The target is the UPF0102 protein HNQ77_003967 from Acidobacteriota: MLFLSLFESVVECCGKTALRRSAPSSRLPAHLATGQRGERAAFFYLRRNGFVITARGWRSDLARGDLDLVAWEDETICFVEVKTRTTRAVAPAEAAVDEDKQKILMRLARHYLRQLPVENVPVRFDILSVYFEAGKRAEFELFCGAFGWD

The starting design is a 65-residue helical minibinder: MEKLVLRLVRYAQSAAVSAENYPKYKKQLNELIEKVRKAKPEELDSHAEELKSIVNSFISFLDSQ

Here is the predicted structure of the unmutated complex.
């Protein structure tokens, strides 16, 4: 009772924080709107699959790029890269994040974690593919632990 | 009990990384997690209520923006 009510309040706070950091894309070209549609779909997919999302589009002044989604699966913090596709004819999603992109994401994650005062938190880097194929419902493939730091 | 409260504080702390406009939220959560880590079992309900209060204050702040 107390803990269920508490969980609901915490999840609401996390969701509001993540969604309010969503900047309006008044200048976003129409062809980039597909990526935003994919990230929005990914947000709700992860949430209905038990993740608690705590950040969206997180950036640091100390590094280039964005973390698409920061989400918790139980006690594991997951940095989720979202790849939006209009066909499955392209290479597998895990191949779509090359070594240079992985380094960028891992550097950003270190900056995020430096601000989080927790110790020994399991960390995971995931790739979530979102497919918007004509005539089909959106499809999702989550590749847990697709890459990591050493 | 203790593990659940710790997990929920960590979710809130994670959200606070992005909460630049409400620095009291970060401070309150950082102080609370130390209390939970040291808590006796009889103190956990009090800490859970404190977390709920902090989170509800932040939700109210966000709604007022």
């Amino acid at each position: 009772m107390l803990f269920l009510s508490l969980f609901e309040s915490v999840v609401e706070c996390c969701g509001k924080t993540a969604l309010r950091r969503s900047a309006p894309s008044s200048r976003l070209p129409a062809h980039l709107a597909t990526g935003q549609r994919g990230e929005r779909a990914a947000f709700f997919y992860l949430r209905r699959n038990g993740f608690v999302i705590t950040a969206r589009g997180w950036r640091s002044d100390l590094a280039r790029g964005d973390l698409d989604l920061v989400a918790w699966e139980d006690e594991t913090i997951c940095f989720v890269e979202v790849k939006t596709r209009t066909t499955r004819a392209v290479a597998p999603a895990e191949a779509a994040v090359d070594e240079d992109k992985q380094k960028i994401l891992m550097r950003l994650a270190r900056h995020y974690l430096r601000q989080l005062p927790v110790e020994n938190v399991p960390v995971r880097f995931d790739i979530l593919s979102v497919y918007f194929e004509a005539g089909k419902r959106a499809e999702f493939e989550l590749f847990c632990g697709a890459f990591g730091w050493d | 009990m203790e593990k659940l409260v710790l997990r929920l504080v960590r979710y809130a702390q994670s959200a606070a990384v992005s909460a630049e406009n409400y620095p009291k939220y970060k401070k309150q959560l950082n102080e609370l997690i130390e209390k939970v880590r040291k808590a006796k079992p009889e103190e956990l309900d009090s800490h859970a209520e404190e977390l709920k209060s902090i989170v509800n204050s932040f939700i109210s702040f966000l709604d007022s923006q």

The binder's first helix lies across the target's Val52, Thr54, Trp72 and Tyr112, beside loops carrying Asp74, Glu75 and Pro117. Its third helix rests on the target's N-terminal helix. All structures and binding outcomes here are computed, not measured. Each design is compared with the current lead, initially the starting design.

The Ser60Asp and Asp63Glu variant, altered in the third helix, is predicted to be a much weaker binder than the current lead. Binder position 60 makes no steady contact before or after, while position 63 loses its salt bridge to target Lys16. The pose shifts, and binder Arg7 parts from target Asp74.

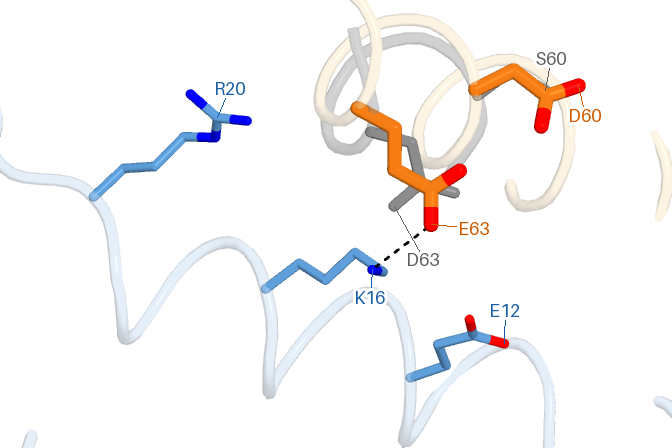
Asp63Glu and Ser60Asp near target Glu12, Lys16 and Arg20, with the old binder laid onto the new pose, old side chains gray, new ones orange and target residues blue. Only one of the repeated predictions is pictured each time, with dashes for its possible hydrogen bonds; the discussion ignores those that don't recur across predictions.

Once Tyr11Arg and Ala15Val are made in the first helix, the predicted interaction is severely undermined, and no reliable pose emerges. Binder Tyr11 had packed against target Val10, Val52 and Trp72 and hydrogen-bonded to the Asp74 backbone, while binder Ala15 lay against target Cys14 and Thr17. A charge may suit that largely nonpolar patch poorly, or valine may crowd its neighbors.

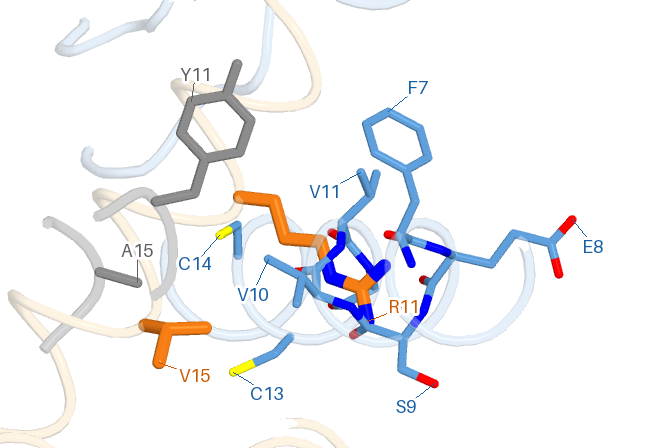
Tyr11Arg and Ala15Val laid onto the earlier pose, near target Phe7, Val10 and Cys14.

The computed binding call for Ser14Arg with Asn30Val is a large loss, with the binder's placement uncertain. Binder Ser14 had hydrogen-bonded to target Thr54, Trp72 and Tyr112, whereas Asn30, in the second helix, only grazed target Pro117. Arginine probably cannot fit where the small serine sits.

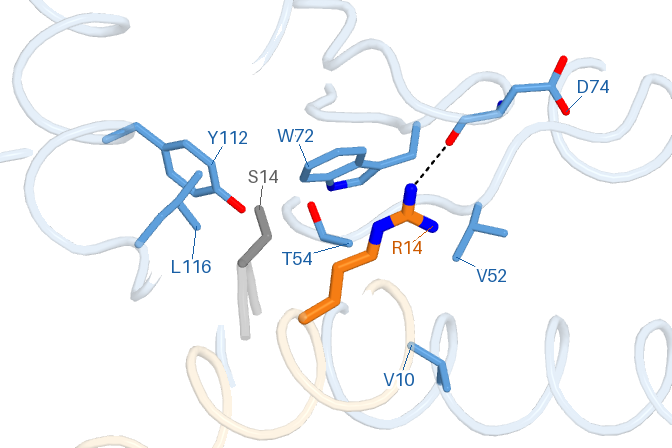
Ser14Arg among target Thr54, Trp72 and Tyr112.

The next design combines Leu8Trp, Tyr11Lys and Asp45Phe, and its predicted binding is far weaker, again without a dependable pose. Binder Leu8 had packed against target Leu6 and Phe7, and Asp45 had brushed target Leu2 and Phe3. A positive charge at position 11 is again suspect, though either new aromatic side chain could also interfere.

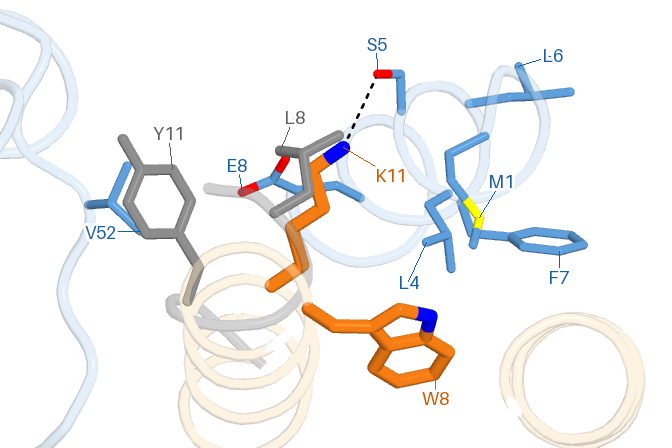
Tyr11Lys and Leu8Trp near target Leu6, Phe7 and Val52.

The Gln13Tyr and Glu49Val variant is predicted to bind about as well as the current lead. Binder Tyr13 keeps the glutamine's contact with target Pro117, adds Leu116 and hydrogen-bonds to the Gln115 backbone. Binder Val49 touches target Leu2 as glutamate did, but binder Leu51 leaves target Val10. The swaps are not carried forward.

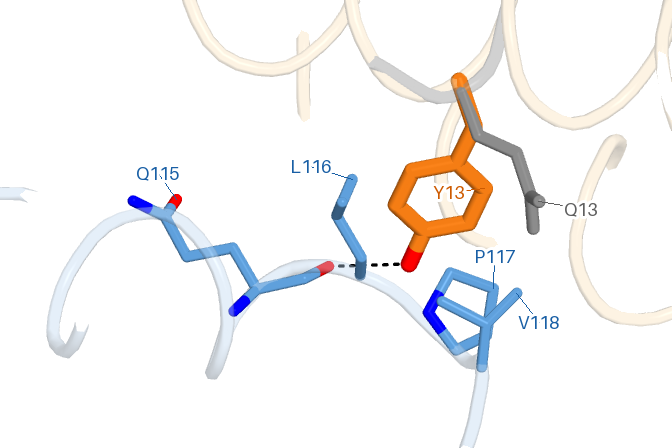
Gln13Tyr beside target Gln115, Leu116 and Pro117.

With Arg10Tyr and Gln13Asp in place, the modelled interaction is greatly weakened and the pose is unresolved. The original binder residues lay against target Val118 and Pro117, respectively. Both swaps make the binder more negative near an acidic part of the target, which may be unfavorable.

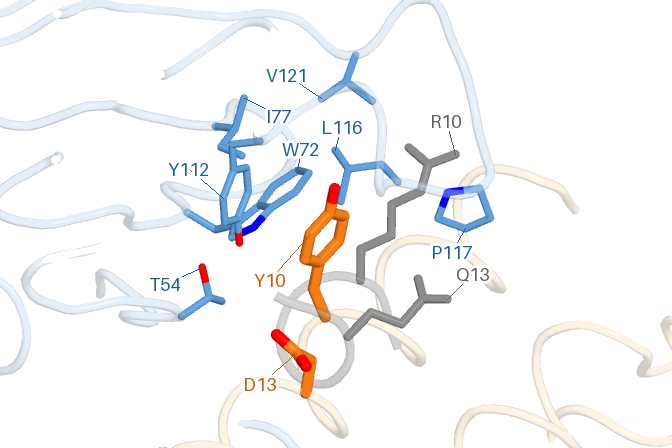
Arg10Tyr and Gln13Asp near target Trp72, Leu116 and Pro117.

For Ser14Ile with Ser18Gln, the predicted call is a heavy loss, and no convincing complex forms. Isoleucine cannot make binder Ser14's side-chain hydrogen bonds, and glutamine adds bulk where binder Ser18 skimmed target Thr54 and Ala55. Space along this face of the helix appears limited.

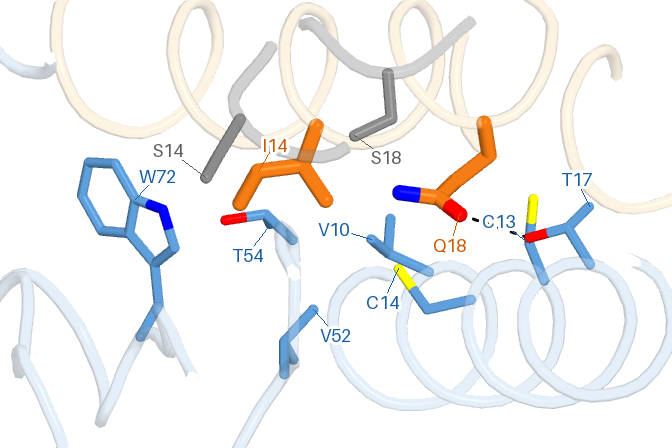
Ser14Ile and Ser18Gln near target Thr17, Thr54 and Trp72.

The design carrying Leu8Lys and Phe58Tyr has weaker predicted binding than the current lead. Binder Lys8 retains target Phe7, trades Leu6 for Leu4 and forms a salt bridge with Glu8, while binder position 58 stays on target Cys13. An exposed salt bridge may not repay the altered hydrophobic packing, but the swaps are not separated.

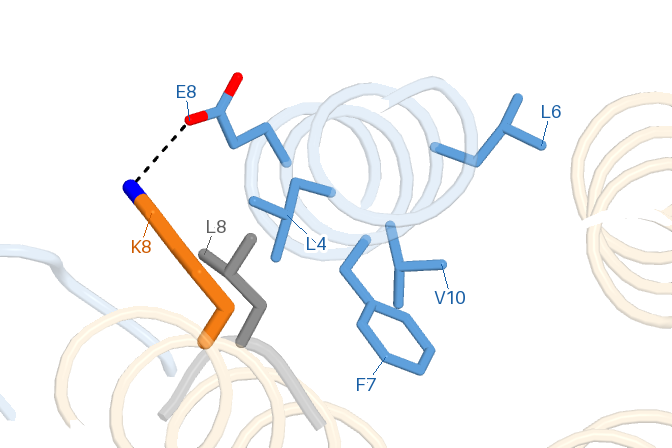
Leu8Lys near target Leu4, Leu6, Phe7 and Glu8.

The Ser14Met and Val17Leu variant is expected to be a far weaker binder, and its pose cannot be trusted. Binder Val17 had packed against target Trp58, Tyr112 and Gln115. Leucine is a modest change there, whereas methionine again replaces the hydroxyl at binder position 14 with something larger.

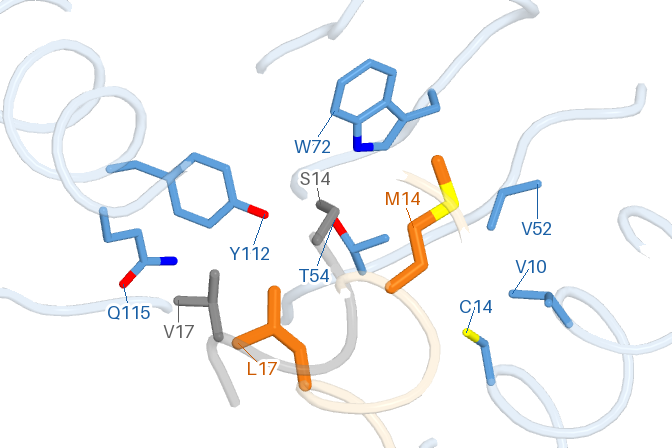
Ser14Met and Val17Leu near target Thr54, Trp72, Tyr112 and Gln115.

Once Arg7Tyr, Arg10Trp and Ala48Tyr are made, the predicted interaction is badly undermined, leaving no settled pose. The swaps remove binder Arg7's salt bridges to target Asp74 and Glu75. They also put large rings where binder Arg10 met target Val118 and binder Ala48 met target Leu2 and Phe3. Lost charge and crowding are both plausible causes.

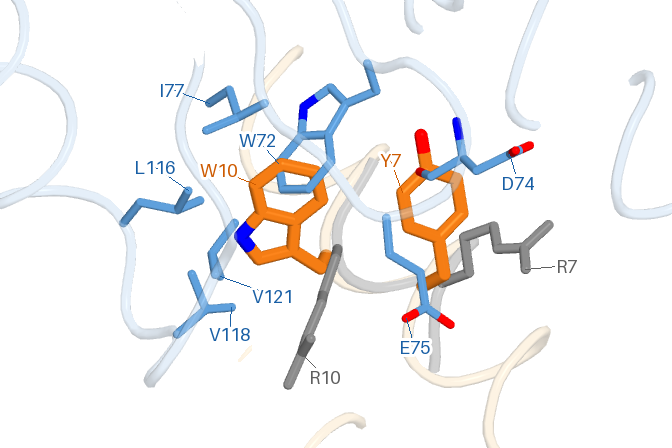
Arg7Tyr and Arg10Trp laid onto the earlier pose, near target Asp74, Glu75 and Val118.

The computed call for Arg7Glu with Tyr25Met is a large loss, with no credible placement. Binder Tyr25 had packed against target Cys13 from the second helix. Repulsion seems the likelier explanation, since glutamate replaces the arginine that paired with target Asp74 and Glu75.

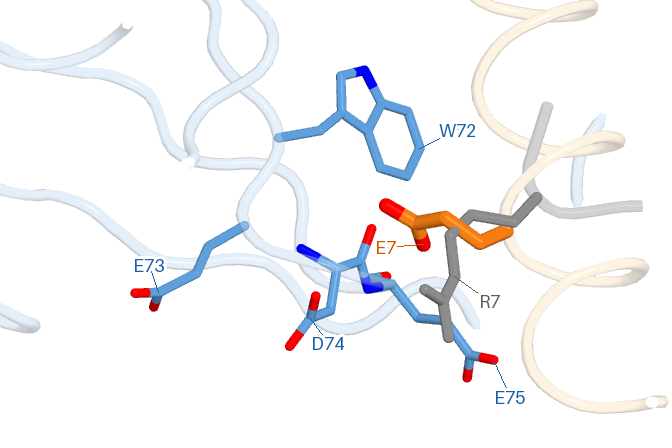
Arg7Glu laid onto the earlier pose, beside target Glu73, Asp74 and Glu75.

Tyr11Met is next paired with Asp45Glu, and predicted binding is weaker than that of the current lead. Binder Met11 keeps the tyrosine's nonpolar partners and adds target Phe7, but gives up the hydrogen bond to the Asp74 backbone. Binder Glu45 reaches target Leu2, and binder Arg7 loses its salt bridge to target Glu75. The lost polar contacts may matter in this arrangement.

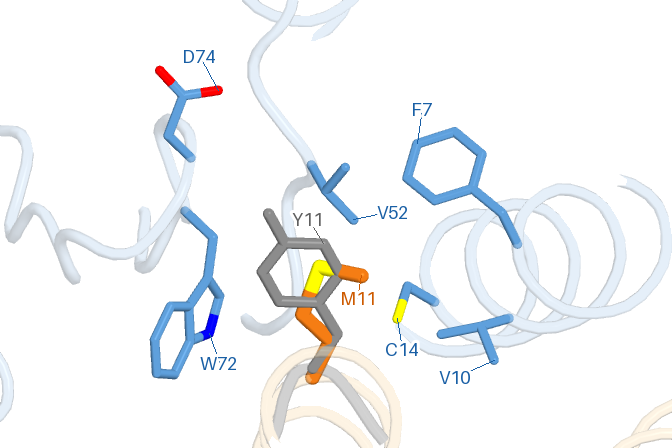
Tyr11Met among target Phe7, Val10, Val52, Trp72 and Asp74.

The Val17Leu and Asp45Glu variant is essentially no different from the current lead in predicted binding. Binder Leu17 exchanges target Trp58 for Leu116 while keeping Tyr112 and Gln115, and binder Glu45 again touches target Leu2. Neither swap is kept, but their tolerance points to Ser14Met and Tyr11Met as the likelier causes of the earlier losses in which they featured.

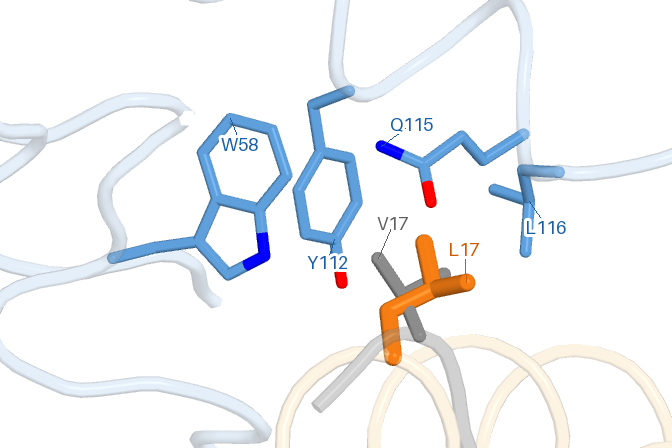
Val17Leu near target Trp58, Tyr112, Gln115 and Leu116.

After Leu8Ile and Glu20Leu, the predicted interaction is strengthened, and this design becomes the current lead. Binder Ile8 has no steady contact where leucine met target Leu6 and Phe7, and Leu20, in a binder loop, only grazes target Gln115, so direct contacts do not explain the gain. The pose shifts, however. Binder Leu4 and Val5 leave target Phe3, binder Val17 gains target Leu116, and binder Ser18 packs against target Ala55 and hydrogen-bonds to the Thr54 backbone. Binder Asp63 now pairs with target Arg56.

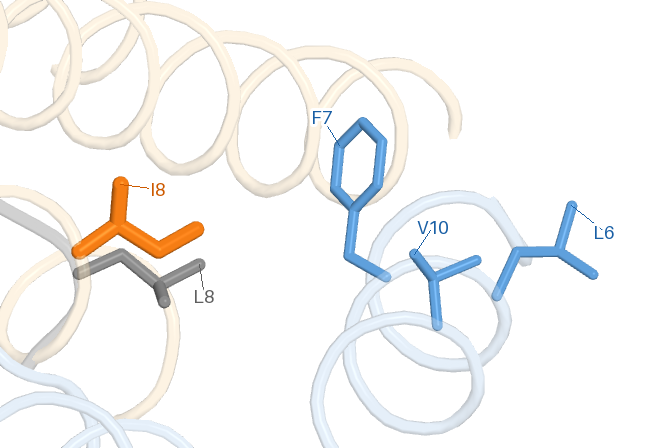
Leu8Ile near target Leu6, Phe7 and Val10.

On this lead, the predicted call for Ser60Asp with Asp63Glu is a large loss. Binder position 60 has no steady partner before or after, and Glu63 preserves the salt bridge to target Arg56. The pose moves, but these contacts leave the loss unexplained.

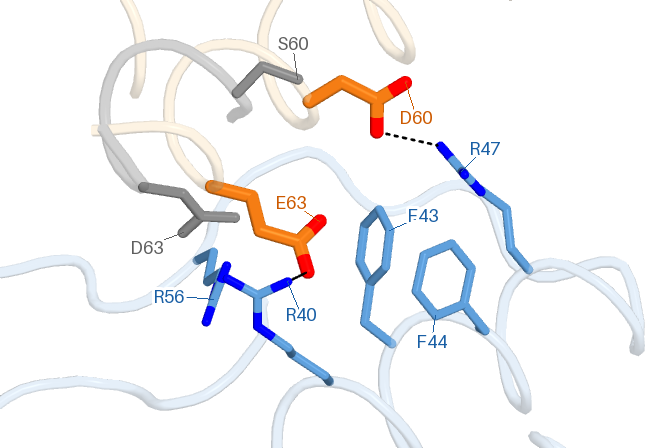
Asp63Glu and Ser60Asp near target Arg40, Phe43, Arg47 and Arg56.

The design with Lys52Leu and Ser60Asp has stronger predicted binding and becomes the current lead. Neither binder position had a steady contact in the previous lead. Now binder Leu52 packs against target Val52, and binder Asp60 forms a salt bridge with target Arg47, which loses its hydrogen bond to binder Asn56. Binder Leu4, Ile8 and Tyr11 also gain target Phe7. Both swaps suit their partners chemically, and the result casts suspicion on Asp63Glu in the earlier pairings.

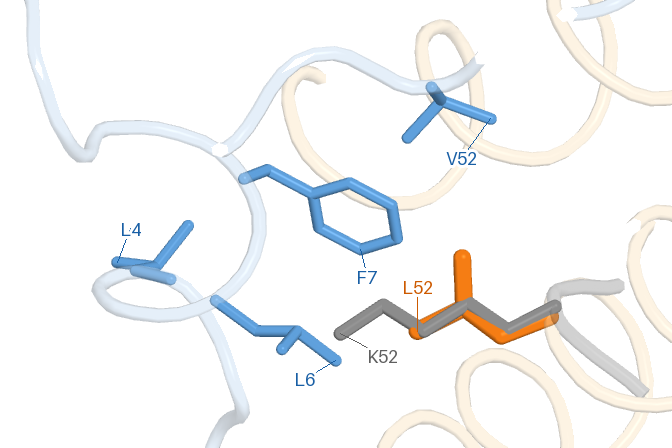
Lys52Leu near target Leu4, Phe7 and Val52.

The Tyr11Met, Glu49Lys and Asp60Glu variant is predicted to be a stronger binder, and it takes over as the current lead. Binder Met11 holds target Phe7, Val52 and Trp72 without the hydrogen bond to Asp74. Binder Lys49 gains target Leu2, and binder Glu60 adds target Phe43 while keeping the Arg47 salt bridge. Methionine accompanied a loss earlier, so either the shifted pose suits it better or the other swaps outweigh its cost.

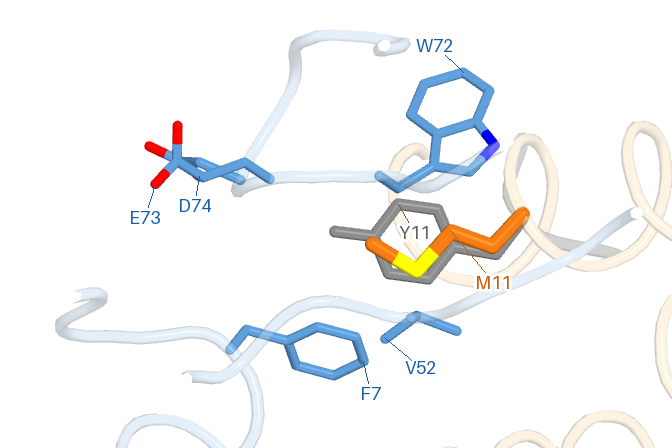
Tyr11Met among target Phe7, Val52, Trp72 and Asp74.

Once Met11Tyr, Asp45Glu and Asp63Glu are made, the predicted interaction is sharply weakened. Binder Tyr11 recovers its hydrogen bond to target Asp74 but exchanges Phe7 for Leu19, and binder position 45 moves from target Met1 and Phe3 to Cys14. Binder position 63 trades salt bridges with target Arg40 and Arg56 for one with Arg47. As the pose shifts, binder Leu52 leaves target Val52. Every design with Asp63Glu fares much worse, although that swap is never made alone.

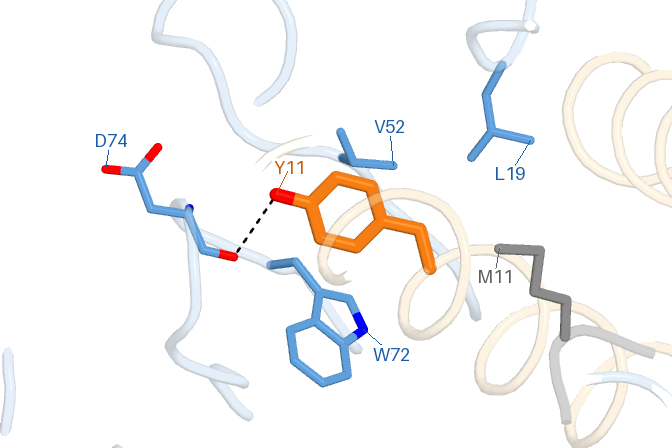
Met11Tyr near target Leu19, Val52, Trp72 and Asp74, with the old binder laid onto the new pose.

The best design overall carries Leu8Ile, Tyr11Met, Glu20Leu, Glu49Lys, Lys52Leu and Ser60Glu. It has a confidently modelled interface and is predicted to bind far better than the starting design: MEKLVLRIVRMAQSAAVSALNYPKYKKQLNELIEKVRKAKPEELDSHAKELLSIVNSFIEFLDSQ

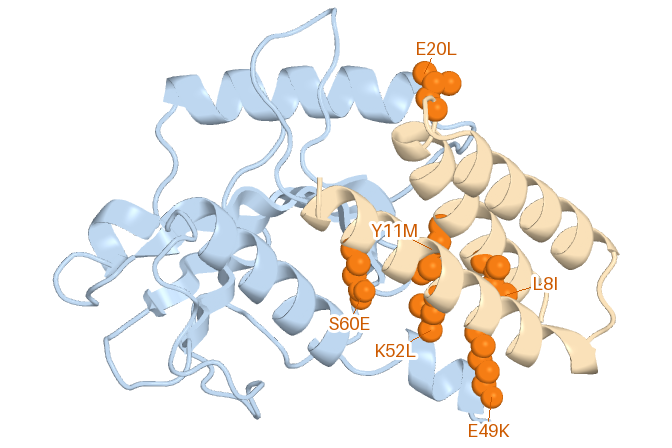
The whole final complex, with the target pale blue, the binder pale orange and side chains that differ from the start as orange spheres.

Against this target, the predictions favor a small hydrogen-bonding serine at binder position 14, set among target Thr54, Trp72 and Tyr112. They favor arginine at position 7 beside target Asp74 and Glu75, and an uncharged, hydrophobic side chain at 11 against target Phe7, Val52 and Trp72. The best design also keeps Arg10 and Ser18, and positions 13 and 17 tolerate tyrosine and leucine, respectively. On the third helix, the predictions favor leucine at 52 against target Val52, an acid at 60 for target Arg47, and aspartate at 63 for target Arg40 and Arg56. Because swaps always came in groups, these preferences are inferences. The changes the predictions argue against are bulk at binder position 14, positive charge at 11, loss of the arginines at 7 and 10, and lengthening Asp63 to glutamate.